The target was a putative restriction endonuclease domain-containing protein from Verrucomicrobiales.

Target sequence: MGIPKAICQHSIEKYYDLEEQAVSKSEFADDEIRSMAGASPDHCLITANLIGELGIRLKGKTCTPYDGNLRIKIPATGLVTYPDASVFCKKLEFDPKDKRQQTAINPTIVFEVLSKSTESYDRGKKAENYRQLESLKAYVLVSQTSPHIEIYERHGDGFWFLTEAKGLDQELPIKSLGLKLPLAEVYDRMKFGKQK

Starting nanobody, numbered sequentially: QVQLVESGGGLVQAGGSLRLSCAASGSTLSTYAAGWYRQAPGKERELVAAILSNGKTGYADSVKGRFTISRDNAKNTVYLQMNSLKPEDTAVYYCNFNPFGVVPVSLSEYAYWGKGTPVTVSS

Here is the predicted structure of the unmutated complex.
Amino acid sequence: MGIPKAICQHSIEKYYDLEEQAVSKSEFADDEIRSMAGASPDHCLITANLIGELGIRLKGKTCTPYDGNLRIKIPATGLVTYPDASVFCKKLEFDPKDKRQQTAINPTIVFEVLSKSTESYDRGKKAENYRQLESLKAYVLVSQTSPHIEIYERHGDGFWFLTEAKGLDQELPIKSLGLKLPLAEVYDRMKFGKQK
Amino acid sequence: QVQLVESGGGLVQAGGSLRLSCAASGSTLSTYAAGWYRQAPGKERELVAAILSNGKTGYADSVKGRFTISRDNAKNTVYLQMNSLKPEDTAVYYCNFNPFGVVPVSLSEYAYWGKGTPVTVSS
């Protein structure tokens, strides 16, 4: 007697249990667990610079930056992921299905440092998921290959506006935080080819 | 391959009206966001009006109440009705369509752009 092989799918609760024991990060999307790529040294440097600049500019204010180890769920789509940085301007709220209270659901802004292997996903499907996160006022894409940062800001009635800053002499305005990020600081110690 | 053709520009007296059209061919763009932008000499390209696939519209403060964006998905066309024109509206007007449903504030490599149609408003 043969039983048809079932399609392997996971509950979100099973994902949280597996993720707790994992040695590397995975996303949860469409009832599937998907490995996340490791970060290069350049990715880590940009991320460290970014979090440092956010920390300086948000000191003494109500918004709090977090590093890439804070897991985020988008309730409307069920996506669970780890943005490279996030900012919360309200008390953290957690997914009630995560008994360990380690998966936040209410970021104000998320940041992704783009890699070649993830750029298409980060600009496409992942961005579509972020736009359905009700708390989110902006998501930011940070290039590794040139001094270039994009911010996508919620404007209301389903509108999202794209602003870009290109060049080390430029600043990225983040309206929802009332601050500007200097590209020279985010890209500090980065080398974009051999220049004089 | 998508091609955008703008039309309806030209010379008009202050207080007058023009209707710009942007017809797309080569693909159906009914699910895209669409927008009209303008660029005056020596200035950066700026957003004038946008329309989402669900019909919602947005306008720059400088044109609100005077300009109306609309789309006809059967004709694969987006329009800009410009009323009460002022000399400050003089620019080259560009349309775009964006597959991600977002509205670029300025130039973006992820949208289809037209070649532009010049509009001159004389006093």
């Amino acid at each position: 007697m043969g039983i048809p092989k079932a399609i392997c799918q996971h509950s979100i609760e099973k994902y949280y249990d597996l993720e707790e024991q994992a040695v590397s990060k995975s996303e949860f999307a469409d009832d599937e667990i998907r490995s996340m790529a490791g970060a290069s040294p350049d990715h880590c440097l940009i991320t460290a610079n970014l979090i440092g600049e956010l920390g300086i500019r948000l000191k003494g204010k109500t918004c709090t930056p977090y590093d890439g180890n804070l897991r985020i769920k988008i309730p409307a789509t069920g996506l669970v992921t780890y943005p490279d940085a996030s900012v919360f301007c309200k008390k953290l709220e957690f997914d009630p299905k995560d008994k360990r209270q380690q998966t936040a659901i209410n970021p104000t802004i998320v940041f992704e440092v783009l890699s070649k292997s993830t750029e298409s996903y980060d600009r496409g499907k992942k961005a579509e998921n972020y736009r359905q996160l009700e708390s989110l006022k902006a998501y930011v894409l940070v290039s590794q290959t040139s001094p270039h940062i994009e911010i996508y800001e919620r404007h209301g009635d389903g509108f999202w506006f794209l602003t870009e800053a290109k060049g080390l002499d430029q600043e990225l305005p983040i309206k929802s935080l009332g601050l500007k990020l200097p590209l020279a600081e985010v890209y500090d110690r980065m080398k974009f080819g051999k220049q004089k | 391959q998508v091609q955008l053709v703008e039309s309806g520009g030209g010379l008009v007296q202050a207080g007058g009206s023009l209707r710009l059209s942007c017809a797309a061919s080569g693909s159906t763009l009914s699910t895209y966001a669409a927008g009209w932008y303008r660029q005056a000499p020596g200035k950066e390209r700026e957003l004038v009006a946008a329309i989402l696939s669900n019909g919602k519209t947005g306008y720059a403060d400088s044109v609100k109440g005077r300009f109306t964006i609309s789309r006809d998905n059967a004709k694969n066309t987006v329009y800009l009705q410009m009323n009460s024109l002022k000399p400050e509206d003089t620019a080259v007007y560009y349309c775009n369509f964006n597959p991600f449903g977002v509205v670029p504030v300025s130039l973006s490599e992820y949208a289809y752009w037209g070649k532009g149609t010049p509009v001159t408003v004389s006093s």

All structures and rankings here came from computation, and no affinity was measured.

## Variant 1

Val103Asp+Val105Glu, in the binder's CDR3, ranked far worse than the starting baseline. The valines had covered target Phe161 and paired their backbones with the strand spanning target Trp160 to Leu162. No reliable complex emerged, plausibly because burying carboxylates against aromatic rings is costly.

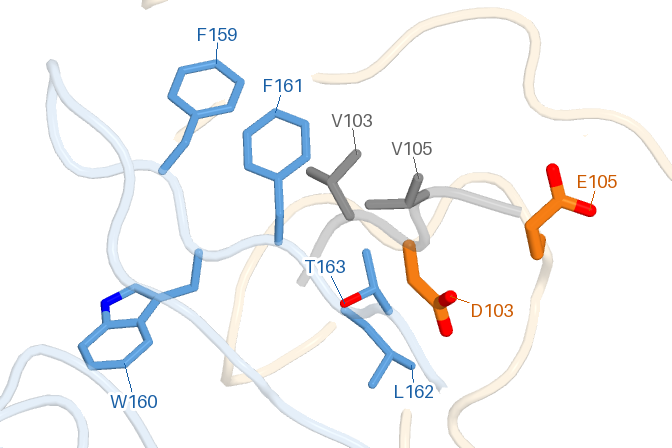
Val103Asp+Val105Glu beside target Phe159 to Thr163, with old side chains gray, new ones orange and target residues blue. Throughout, dashed lines are the polar contacts of just the one model drawn; the description keeps to bonds found in a majority of the models.

## Variant 2

Thr57Arg+Tyr110Glu was predicted to diminish binding sharply. Thr57 in CDR2 had grazed target Phe159, while Tyr110 in CDR3 had rested against and hydrogen-bonded to target Arg123. Although glutamate could in principle pair with arginine, the model found no dependable placement.

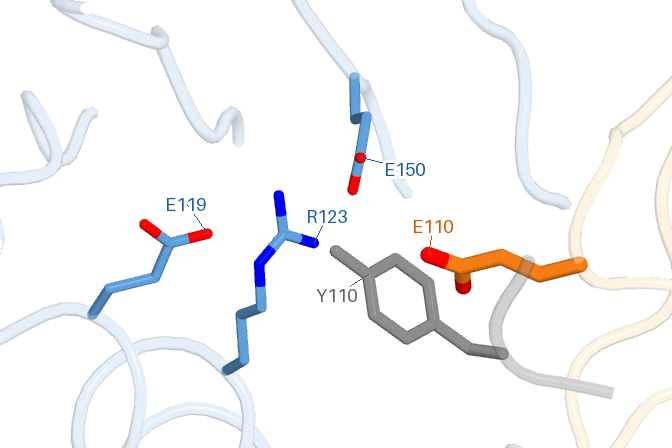
Tyr110Glu near target Glu119, Arg123 and Glu150.

## Variant 3

Ala50Gly+Tyr110Pro ranked far below the baseline, with an uncertain binding mode. The swaps removed a CDR2 methyl group near target Phe159 and the hydroxyl that had bonded to target Arg123. Proline may also have constrained CDR3 unfavorably.

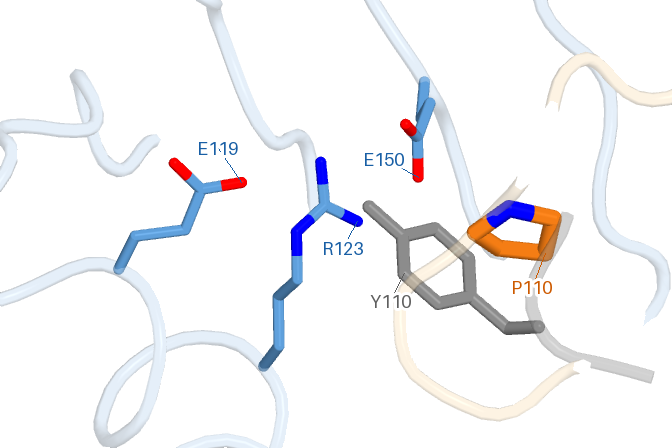
Tyr110Pro near target Glu119, Arg123 and Glu150.

## Variant 4

Ala50Asp+Gly58Val, both in CDR2, also ranked far worse. The original small residues had lightly touched target Phe159. The variant could not be placed reliably, perhaps because a charge or a branched side chain fitted poorly beside that ring.

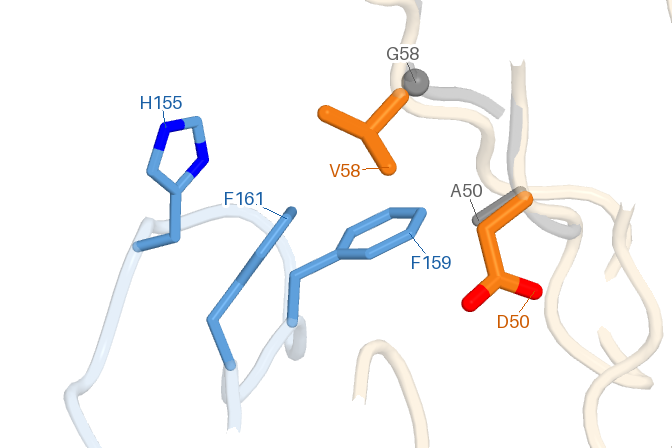
Ala50Asp+Gly58Val laid onto the earlier pose, near target His155, Phe159 and Phe161.

## Variant 5

Gly58Asn+Val105Leu was predicted to boost binding and became the baseline. Asn58 lay against target Phe159, which glycine had scarcely reached. Leu105 preserved the contact with target Phe161 and the backbone pairing with Leu162. Fuller coverage of the aromatic patch may explain the pair's advantage.

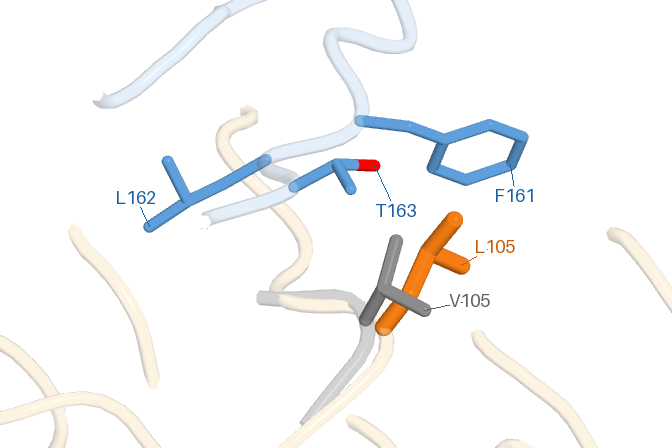
Val105Leu beside target Phe161, Leu162 and Thr163.

## Variant 6

Leu52Asn+Asn58Tyr+Phe100Ser left the ranking essentially unchanged and was not retained. In CDR2, Asn52 stayed against target Phe159 and added a hydrogen bond to the Gly158 backbone, while Tyr58 extended to target His155 and Phe161. In CDR3, Ser100 made less contact with target Arg131, and Tyr110 lost target Arg123. Gains and losses may have cancelled.

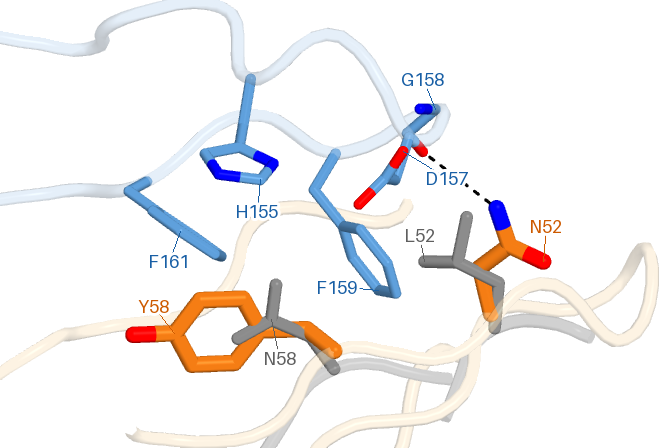
Asn58Tyr+Leu52Asn near target His155, Gly158, Phe159 and Phe161.

## Variant 7

With Val103Trp+Leu105Ile, predicted binding fell steeply. Both positions had paired with the target strand and contacted its Phe161, and no credible complex remained. The swaps were hydrophobic, so shape, particularly tryptophan's bulk, was a likelier problem than polarity.

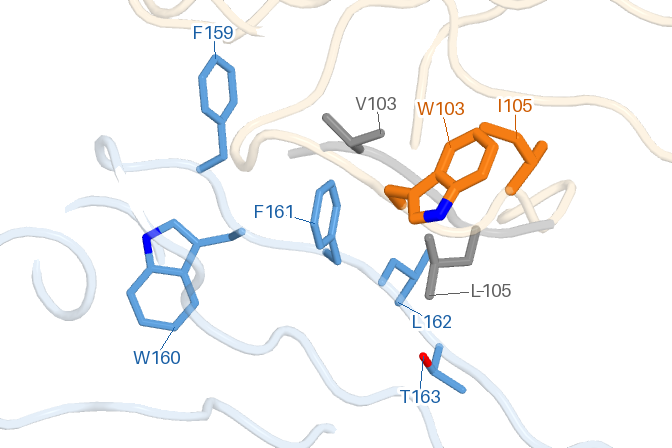
Val103Trp+Leu105Ile beside target Phe159 to Thr163.

## Variant 8

Ala50Val+Leu52Ile+Leu107Phe ranked worse. Val50 and Ile52 kept their predecessors' contacts around target Phe159, and Phe107 in CDR3, like leucine, only brushed target Glu164. Binder Lys56 even gained a salt bridge with target Asp157, so the contacts did not explain the decline.

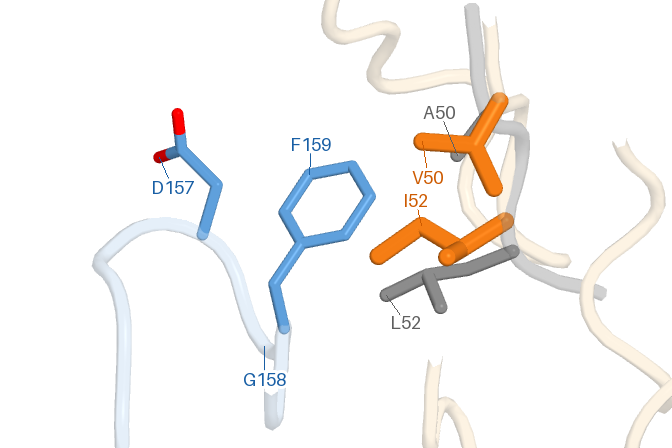
Leu52Ile+Ala50Val near target Asp157, Gly158 and Phe159.

## Variant 9

Leu52His+Tyr110Asp was predicted to diminish binding greatly. His52 kept leucine's contacts and hydrogen-bonded to the backbone of target Gly158. However, Asp110 lost target Arg123 without finding another partner, and binder Asn58 left target Phe159. These losses apparently outweighed new contacts from binder Leu107 to target Leu162 and Glu164.

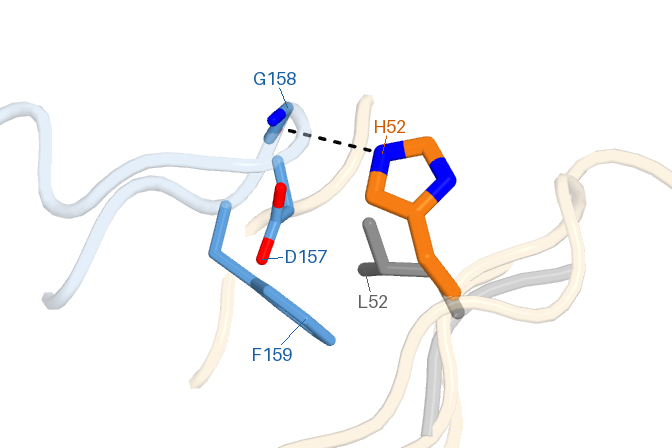
Leu52His near target Asp157, Gly158 and Phe159.

## Variant 10

Leu52Phe+Asn58Ser ranked far worse and yielded no trustworthy pose. Both original CDR2 residues had leaned on target Phe159. Enlarging one while shrinking the other may have spoiled the fit around that ring.

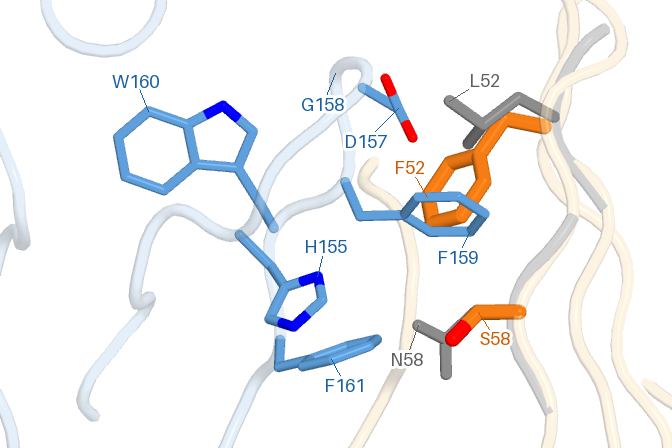
Leu52Phe+Asn58Ser laid onto the earlier pose, near target Gly158, Phe159 and Phe161.

## Variant 11

Thr28Asn+Pro104Phe+Leu105Thr fell far below the baseline. Position 28 in CDR1 stayed off the interface. Phe104 in CDR3 contacted target Leu162 more fully than proline had, and Thr105 added hydrogen bonds to target Thr163 and the Leu162 backbone. Yet binder Ala50 and Lys56 lost target Phe159 and Asp157, respectively. Removing proline's rigidity may have altered how the binder sat.

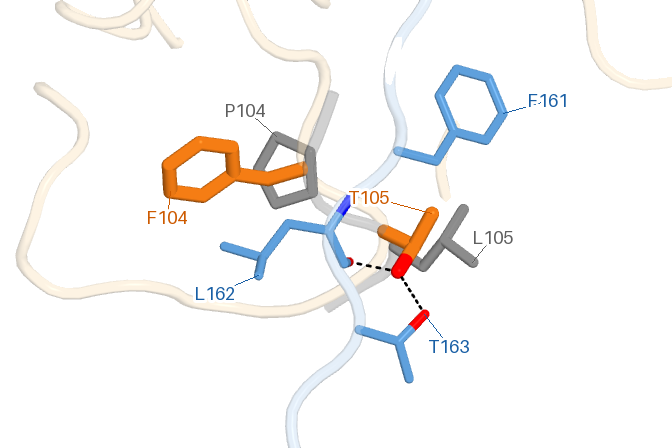
Leu105Thr+Pro104Phe beside target Phe161, Leu162 and Thr163.

## Variant 12

Leu29Ile+Asn54Ser+Tyr110Gln ranked better, and all three swaps entered the baseline. Positions 29 in CDR1 and 54 in CDR2 made no lasting target contact before or after. Gln110 exchanged tyrosine's interactions with target Arg123 for a hydrogen bond to target Tyr152, while binder Ala50 eased away from target Phe159. The neutral amide was a plausible contributor, though it was not isolated.

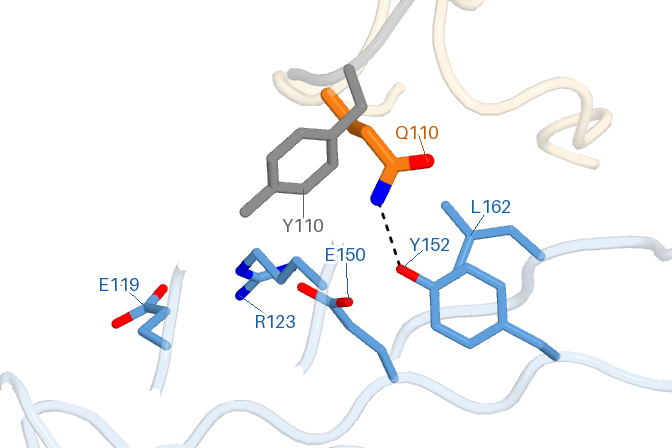
Tyr110Gln near target Arg123, Glu150 and Tyr152.

## Variant 13

Phe100Ser+Leu105Thr was predicted to boost binding and was carried forward. Ser100 gave up contact with target Gly124 and a backbone hydrogen bond to target Arg131. Thr105 retained leucine's strand pairing and contact with target Phe161, adding hydrogen bonds to target Thr163 and the Leu162 backbone. Binder Val102 replaced Pro104 against target Leu162. Threonine seemed suited to this mixed polar and nonpolar site, suggesting that its companion swaps had hurt variant 11.

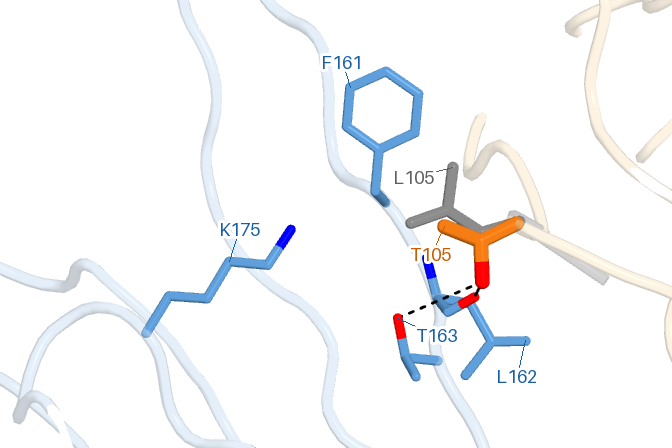
Leu105Thr beside target Phe161, Leu162 and Thr163.

## Variant 14

Ala50Met+Pro104Phe ranked far worse. Met50 reached further than alanine, covering target Phe159 and Phe161. Phe104 took on the backbone pairing with target Trp160 and Leu162 characteristic of Val103, and binder Val102 left target Arg131 and Tyr152. CDR3 appeared to have slipped along the strand, again hinting that proline helped position it.

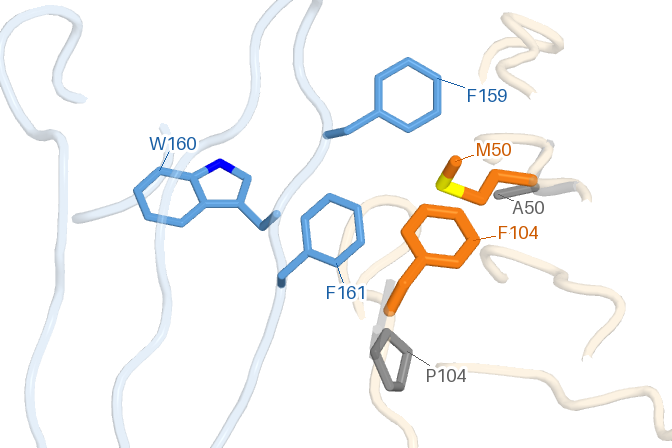
Pro104Phe+Ala50Met near target Phe159, Trp160 and Phe161, with the old binder laid onto the new pose.

## Variant 15

Ser100Phe+Thr105Val+Gln110Tyr restored the starting CDR3 and was predicted to diminish binding sharply. Phe100 and Tyr110 regained hydrogen bonds to target Arg131 and Arg123, respectively, but glutamine's bonds to target Glu150 and Tyr152 disappeared. Val105 kept the strand pairing without threonine's extra hydrogen bonds, and binder Val102 lost target Leu162.

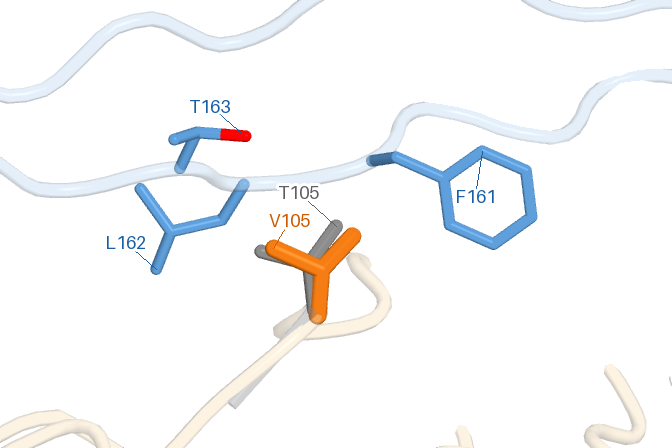
Thr105Val beside target Phe161, Leu162 and Thr163.

## Variant 16

Ser100Phe+Gln110Tyr ranked worse than the baseline. Phe100 again bonded through its backbone to target Arg131, and Tyr110 traded glutamine's hydrogen bonds for one to target Arg123, while resting against His148 and Glu150. Binder Val102 again lost target Leu162. The drop was smaller than for variant 15, which differed only at position 105, supporting a benefit from threonine's hydroxyl.

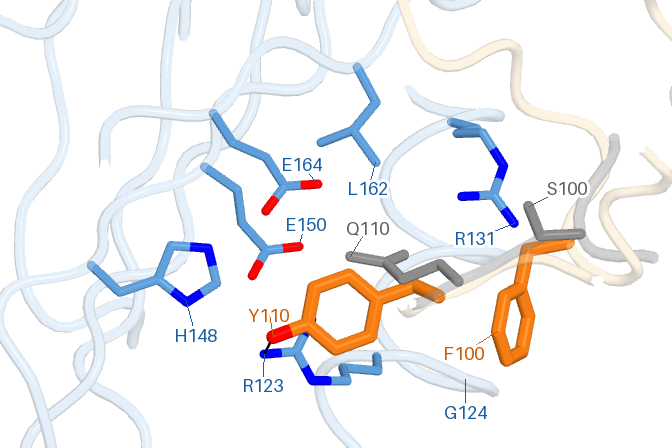
Gln110Tyr+Ser100Phe near target Arg123, Arg131, His148 and Glu150.

## Variant 17

For Leu52Phe+Val103Ile, predicted binding dropped greatly and the pose was unresolved. Leu52 and Val103 had both contacted target Phe159, so enlarging them may have crowded it. Phe52 had also appeared in variant 10, leaving isoleucine's own effect uncertain.

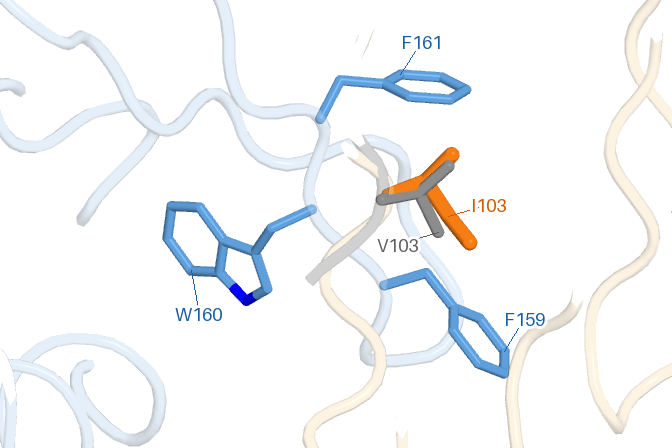
Val103Ile beside target Phe159, Trp160 and Phe161.

## Variant 18

Asn58Arg+Val102Phe+Thr105Val ranked far worse. Arg58 kept the aromatic contacts and added a hydrogen bond to the backbone of target His155. Phe102 in CDR3 stayed against target Arg131, Tyr152 and Trp160 but exchanged Leu162 for Ala127. Val105 forfeited threonine's extra hydrogen bonds, probably contributing to the decline, and binder Lys56 lost target Asp157.

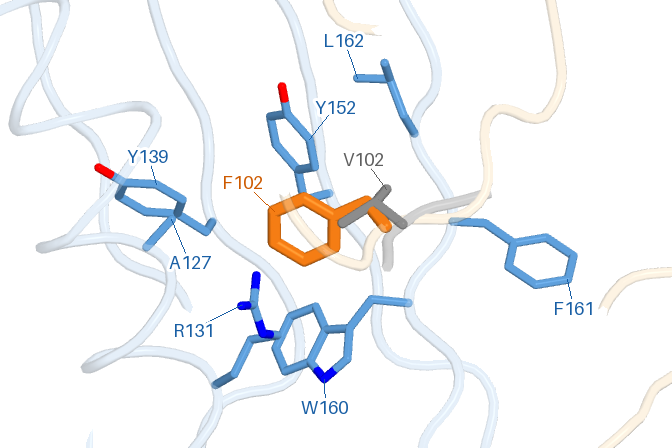
Val102Phe near target Ala127, Arg131, Tyr152, Trp160 and Leu162.

## What the predictions favor

Variant 13 was the best overall, ranking far better than the start with a confidently modelled interface. It carried Leu29Ile+Asn54Ser+Gly58Asn+Phe100Ser+Val105Thr+Tyr110Gln.

Final sequence: QVQLVESGGGLVQAGGSLRLSCAASGSTISTYAAGWYRQAPGKERELVAAILSSGKTNYADSVKGRFTISRDNAKNTVYLQMNSLKPEDTAVYYCNFNPSGVVPTSLSEQAYWGKGTPVTVSS

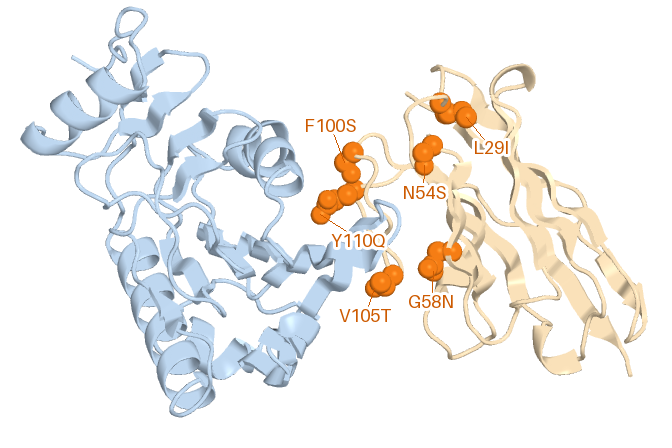
The final complex, with the target pale blue, the binder pale orange and side chains differing from the start as orange spheres.

The predictions favored a CDR3 that paired its backbone with target Trp160 and Leu162, using compact side chains: Val102 against target Arg131, Tyr152, Trp160 and Leu162, Val103 against Phe159 and Phe161, and Thr105 combining contact with Phe161 and a hydrogen bond to Thr163. Binder Leu47 in the framework, with Leu52 and Asn58 in CDR2, completed the cover over the target's two phenylalanines, while Lys56 met target Asp157.

Small or neutral polar residues suited the margins. Binder Gln110 bonded to target Glu150 and Tyr152, Ser108 bonded to target Glu164, and serine at position 100 was preferred to phenylalanine when paired with Gln110.

Because swaps came in groups, the cautions apply to combinations. The predictions disfavored those containing acidic residues at binder positions 50, 103, 105 or 110, aromatic bulk at 52, 102 or 103, or phenylalanine in place of Pro104. Added contacts often accompanied a worse ranking, so preserving the strand alignment and the fit around the target's aromatic rings appeared to matter more.